The target was a methylated-DNA-[protein]-cysteine S-methyltransferase DNA binding domain-containing protein from the TACK group.

Target sequence: MKKLAVKVNGLWIGIGLEEGHISWNTIPLRSLHSLIRHTLKYGGELELHTNNDYIKRYALKILNLYYGVNVEMEEENLLIPGGILGETLEVLKRIPKGRVASYGWLGLNIGVNPRLAGKLLGKNPFPLLYPCHRVVRKDGSIGGYSYGIKAKKEILEREGVRFKGLKVYREYFINLNL

Starting minibinder: SREEIERRIREVQEELAEIRRELRDYVQNSNPPHFDAIVRDFRRAVRDTEEELERLRDELARA

Structure prediction before any mutation:
């Protein structure tokens, strides 16, 4: 198992690699310290400057997603979790760029209450690729995010979502009743 | 090309300087928890970047 740091356009992206498959990534981060702090939970030692073109291309795709640019991703090289977490990731893909869904909507679609749905989002190993940042509270308030509320808001804004203060306008919800 | 290698050397030198600044700032301004693990990761980043710089300099010498 390897924990990699890749610098792309002045930002740091952490990537986990297990037997040739990507097991997790971070969002792009402004400092190496922030990347190290957010990747401590995966254990092992950090590595830089690997000669792996696939990892470099993957990091670029994550950067593009971070700036609200659509990309085509190859999922066969990812270690996607099974069970309820895997089901959560599948449902997250149904929330298009520029839209949001509530924790209640997510919970209904995976068969859990909204609080457990929120906990599952915190376990998402592939932020941006599986858009956990597109899940907000029913009243439009942003809710938590592993990388902070400021980052969540900025990502949503780059995707075309508008805010009144820290609340998403109701028109951006994919299901107005949930 | 020689120019391409020289450009990479400058980029990696700048990256190394940035990593060294972050390490100094962290050591001077931080306390546990996780101090040893964070410093270990910073030091690994310095070492890996120094090794990349050396590889590029060797490549330049052969260009």
């Amino acid at each position: 198992m390897k924990k990699l740091a890749v610098k792309v356009n002045g930002l740091w992206i952490g990537i986990g690699l297990e037997e040739g498959h990507i097991s997790w990534n971070t969002i792009p981060l402004r400092s190496l310290h922030s990347l190290i702090r957010h990747t401590l939970k995966y254990g092992g030692e950090l590595e830089l400057h690997t000669n792996n073109d696939y990892i470099k291309r993957y990091a670029l795709k994550i950067l593009n997603l971070y700036y609200g640019v659509n990309v085509e991703m190859e999922e066969e090289n990812l270690l996607i979790p099974g069970g309820i977490l895997g089901e959560t990731l599948e449902v997250l893909k149904r929330i298009p760029k520029g839209r949001v869904a509530s924790y209640g909507w997510l919970g209904l679609n995976i068969g859990v209450n909204p609080r457990l749905a929120g906990k599952l989002l915190g376990k998402n190993p592939f932020p941006l690729l599986y858009p956990c940042h597109r899940v907000v509270r029913k009243d439009g308030s942003i809710g938590g995010y592993s990388y902070g509320i400021k980052a969540k808001k900025e990502i949503l804004e780059r995707e075309g979502v508008r805010f009144k203060g820290l609340k998403v306008y109701r028109e951006y919800f994919i299901n107005l009743n949930l | 090309s020689r120019e391409e290698i020289e450009r990479r050397i400058r980029e990696v030198q700048e990256e190394l300087a940035e990593i060294r600044r972050e390490l100094r700032d962290y050591v001077q301004n931080s306390n546990p928890p996780h101090f040893d693990a964070i410093v270990r990761d910073f030091r690994r980043a310095v070492r890996d970047t120094e090794e990349e710089l050396e590889r590029l300099r060797d490549e330049l010498a052969r260009a």

Every structure and binding outcome here was computed, with no experimental measurement behind it.

## Candidate 1

I19M + R40N changed both helices of the starting design, the initial template. Binder Ile19 had rested against target Trp12 and Leu32, and Arg40 against target Glu45. The candidate ranked far worse and could not be docked reliably. Flexible methionine may have fitted the hydrophobic patch poorly, but either swap could have been responsible.

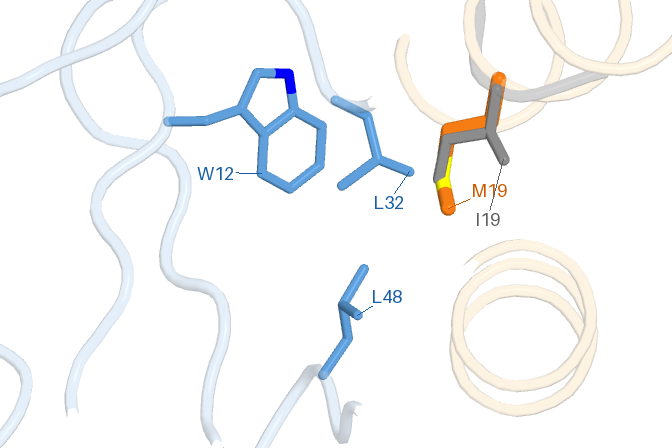
I19M, overlaid on the template's pose near target Trp12, Leu32 and Leu48, with the old side chain gray, the new one orange and target residues blue. The close-ups each come from a single predicted structure, whose polar contacts are dashed; the text goes by what most predictions agree on, which may be fewer bonds.

## Candidate 2

In D41K + A45L, binder Asp41 had formed a salt bridge with target Lys3 and touched Ile36 and Leu46, while Ala45 had met target Leu48. Predicted binding was much weaker, with no dependable pose. Lysine may have repelled Lys3, and leucine may have crowded a space suited to alanine.

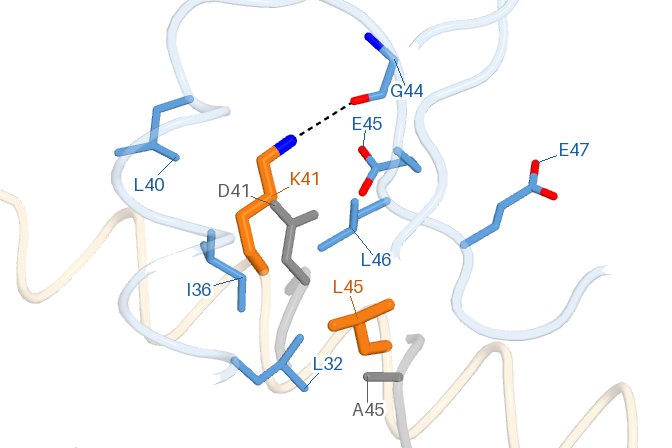
D41K + A45L near target Leu32, Ile36, Leu40 and Gly44 to Glu47.

## Candidate 3

I19V shortened the binder side chain lying against target Trp12 and Leu32. The swap was predicted to be highly damaging and left the binding mode uncertain. Valine is just one carbon smaller, suggesting that this patch needed isoleucine's full reach.

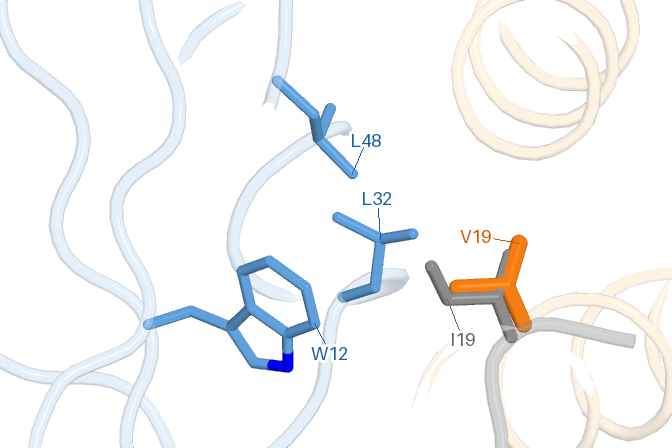
I19V beside target Trp12, Leu32 and Leu48.

## Candidate 4

D48P replaced a second-helix aspartate that touched target Leu48 and hydrogen-bonded to its backbone. The candidate ranked far worse, and its placement was unresolved. Loss of the hydrogen bond was a likely cause, perhaps compounded by proline distorting the helix.

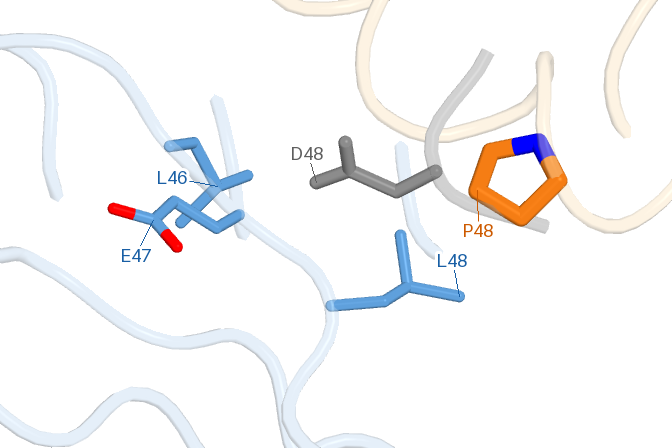
D48P beside target Leu46, Glu47 and Leu48.

## Candidate 5

I19F + D48G altered the binder's contact with target Trp12 and Leu32, together with its bond to the target Leu48 backbone. Predicted binding was weaker, and no trustworthy complex emerged. Phenylalanine may have been too bulky, while glycine had no side chain to supply the bond.

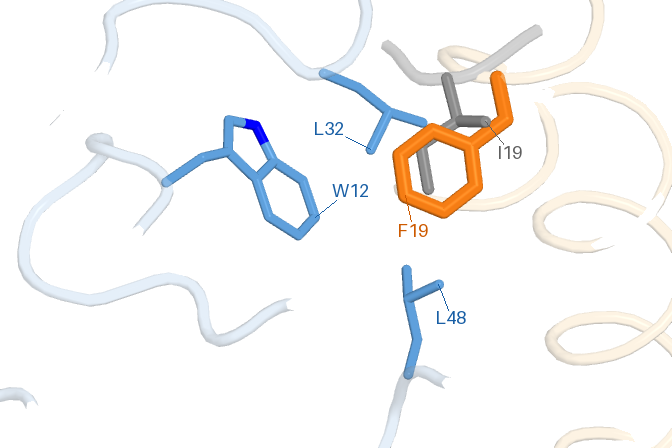
I19F near target Trp12, Leu32 and Leu48.

## Candidate 6

I19T + F42L changed binder residues flanking target Leu32: Ile19 also touched target Trp12, and Phe42 reached target His33 and Ile36. The pair ranked worse, without a reliable pose. Both replacements were smaller, and threonine more polar, so hydrophobic coverage probably suffered.

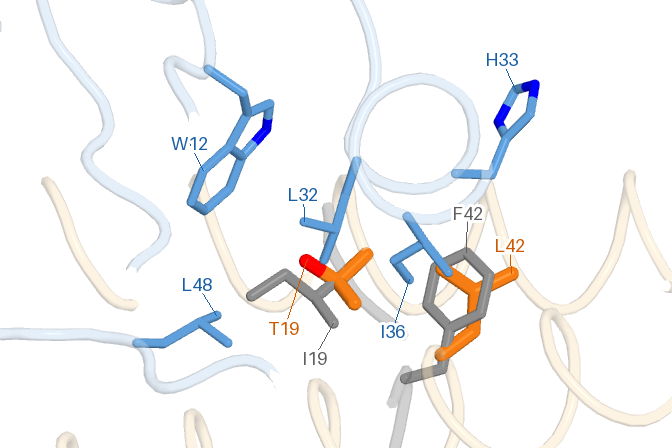
I19T + F42L among target Trp12, Leu32, His33, Ile36 and Leu48.

## Candidate 7

F42A + E52M removed the binder ring lying against target Leu32, His33 and Ile36 and replaced the glutamate touching target His49. The combination was predicted to be severely damaging, and docking was inconclusive. Alanine plausibly left a cavity, although the methionine may also have contributed.

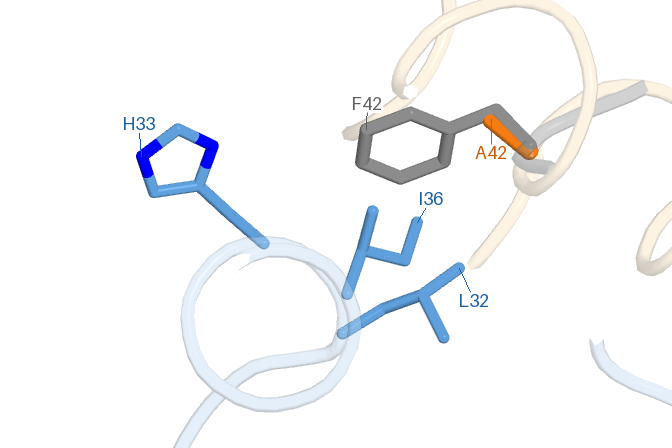
F42A facing target Leu32, His33 and Ile36.

## Candidate 8

I38T placed a smaller, polar residue where the binder's isoleucine had contacted Ile36 and Leu40 on the target helix. The candidate ranked better and became the template. Thr38 kept the Ile36 contact, probably through its methyl group, but lost Leu40, and binder Arg40 came close to the like-charged target Lys3. These changes did not explain the gain.

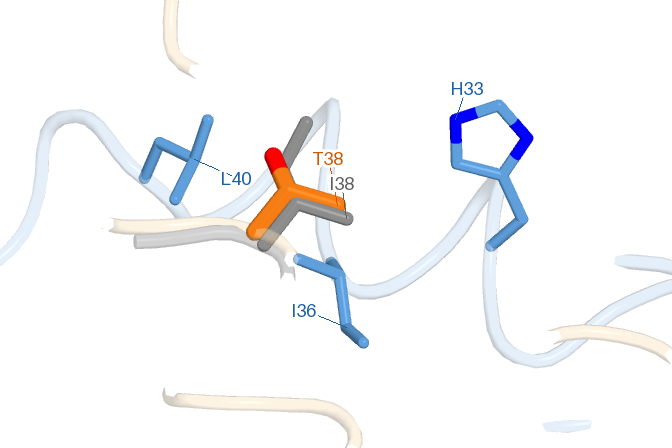
I38T beside target His33, Ile36 and Leu40.

## Candidate 9

E22K + R44M was made on the I38T template. Binder Glu22 had touched target Ser31 and Leu32 and hydrogen-bonded to the backbone of Leu32 and His33, while Arg44 had formed a salt bridge with target Glu45. Predicted binding became much weaker, with no credible pose. Glutamate had probably accepted bonds from exposed amides at the start of the target helix, which lysine cannot do, though the swaps were not separated.

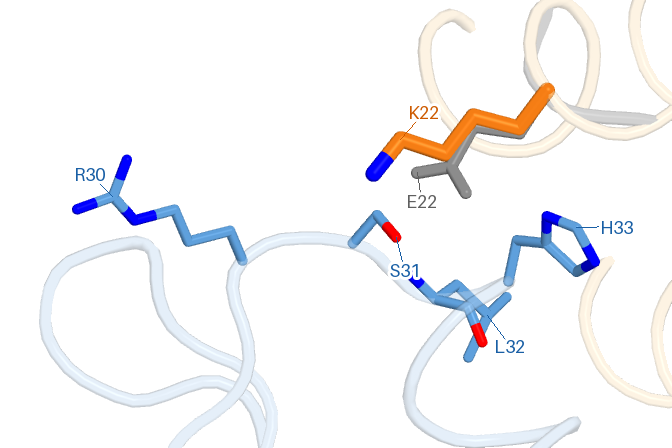
E22K, overlaid on the template's pose near target Arg30, Ser31, Leu32 and His33.

## Candidate 10

D48T substituted a helix-compatible, though less favorable, polar residue for the binder aspartate bonded to the target Leu48 backbone. It ranked far worse and could not be positioned with confidence. Together with the proline and glycine variants, this suggested a need for aspartate's carboxylate, which a hydroxyl could not replace.

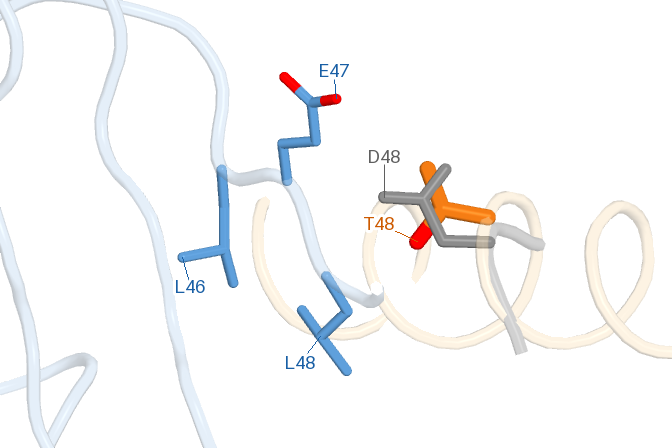
D48T next to target Leu46, Glu47 and Leu48.

## Candidate 11

F42I + D48P exchanged the binder's ring against target Leu32, His33 and Ile36 and its hydrogen-bond partner for target Leu48. Predicted binding was far weaker, and the pose was unreliable. D48P had already been very damaging alone, so little could be inferred about isoleucine.

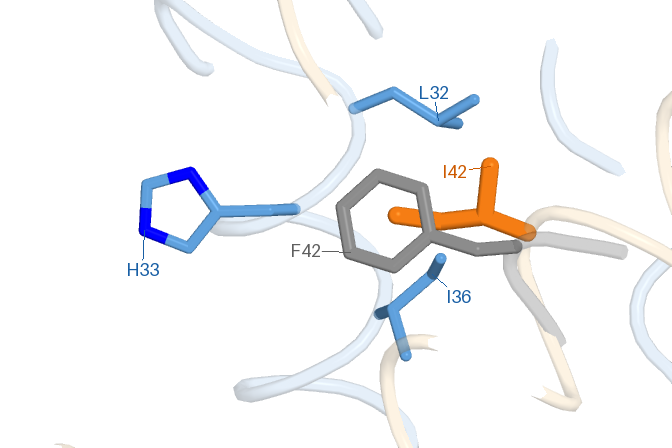
F42I near target Leu32, His33 and Ile36.

## Candidate 12

E22L put a nonpolar side chain where binder Glu22 had bonded to the backbone of target Leu32 and His33. The swap was predicted to be strongly damaging and yielded no convincing complex. Like lysine, leucine cannot accept side-chain hydrogen bonds, and its hydrophobicity apparently did not compensate.

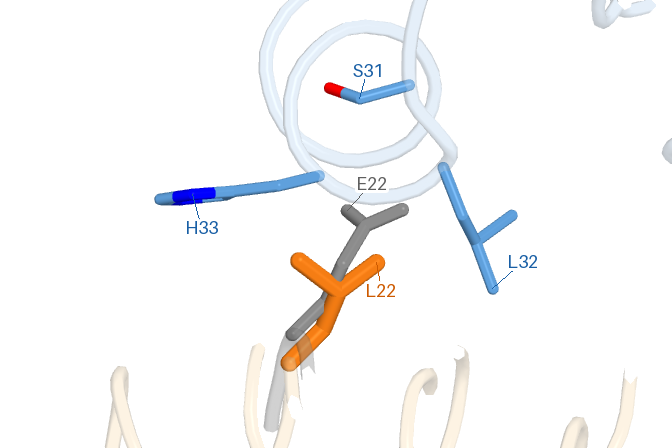
E22L beside target Ser31, Leu32 and His33.

## Candidate 13

Q13E + R44S changed binder Gln13, which had no persistent target contact, and Arg44, the salt-bridge partner of target Glu45. The candidate ranked better, and both swaps joined I38T in the template. Glu13 made no lasting contact, whereas Ser44 hydrogen-bonded to target Glu45 and the Leu46 backbone. Binder Arg47 took over the salt bridge, and Thr49 met target His49. The small serine may have allowed a closer approach to this loop, but its effect was not isolated.

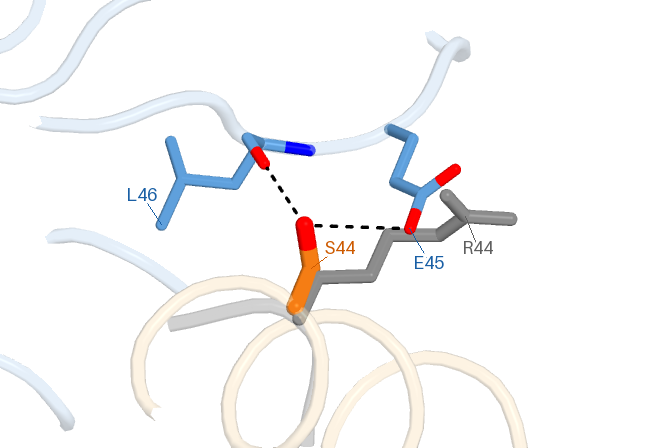
R44S beside target Glu45 and Leu46.

## Candidate 14

E18M + E22M replaced first-helix glutamates: Glu18 had paired with target Lys7, and Glu22 with the backbone of target Leu32 and His33. The candidate ranked far below the template, with its binding mode undetermined. Methionine could reproduce neither polar interaction, consistent with the earlier losses at position 22.

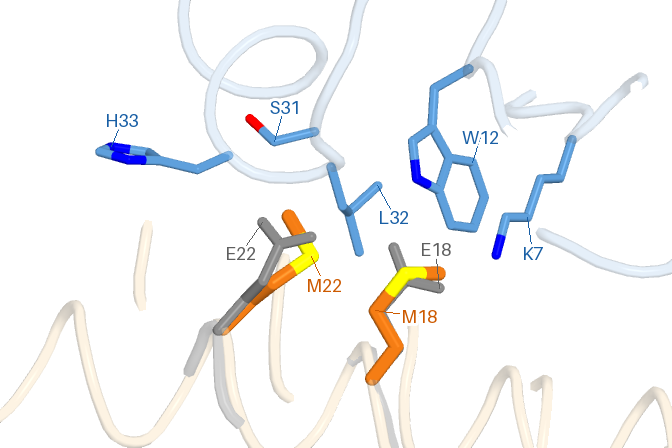
E18M + E22M, overlaid on the template's pose near target Lys7, Trp12, Ser31, Leu32 and His33.

## Candidate 15

E14D + S30G altered a first-helix residue and a loop residue of the binder, neither in steady contact with the target. The pair was predicted to be advantageous and was retained. Neither new residue engaged the target, and binder Thr49 no longer nestled against target His49, though it hydrogen-bonded to it. The contacts offered no clear explanation; glycine may have eased the loop's turn.

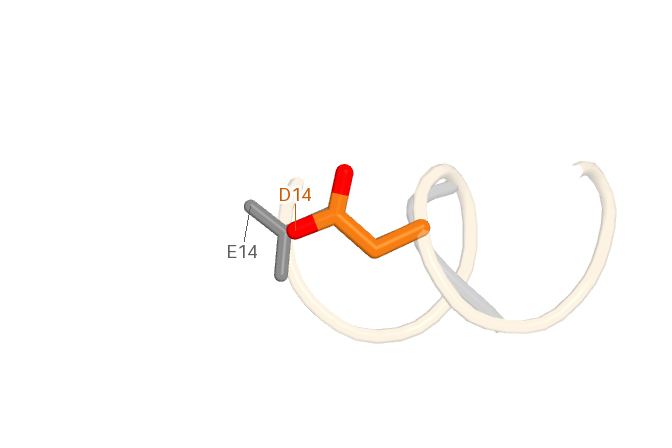
E14D, with no target residue near enough to be drawn.

## Overall result

Candidate 15, carrying Q13E + E14D + S30G + I38T + R44S, was the best design. It ranked far better than the start, and its interface was predicted with confidence.

Final minibinder: SREEIERRIREVEDELAEIRRELRDYVQNGNPPHFDATVRDFRSAVRDTEEELERLRDELARA

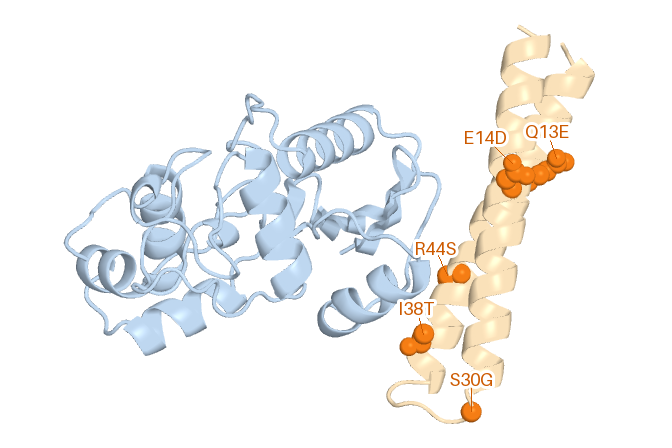
The final complex, with the target pale blue, the binder pale orange and side chains differing from the start as orange spheres.

## What the target favored

The predictions favored a closely fitted hydrophobic center held by acidic anchors. Binder position 19 suited isoleucine against target Trp12 and Leu32. Position 42 appeared to suit phenylalanine over target Leu32, His33 and Ile36, although it was never changed alone. Single swaps supported keeping glutamate at 22 and aspartate at 48, both bonded to the target backbone.

Paired swaps gave less direct support for acids at binder positions 18 and 41, opposite target Lys7 and Lys3, and for a small residue at 45 against target Leu48. Smaller polar side chains were accommodated at 38 and 44, with binder Arg47 pairing with target Glu45. The predictions argued against resizing the central hydrophobic residues, replacing the acidic anchors with neutral or basic side chains, and placing proline within the second helix.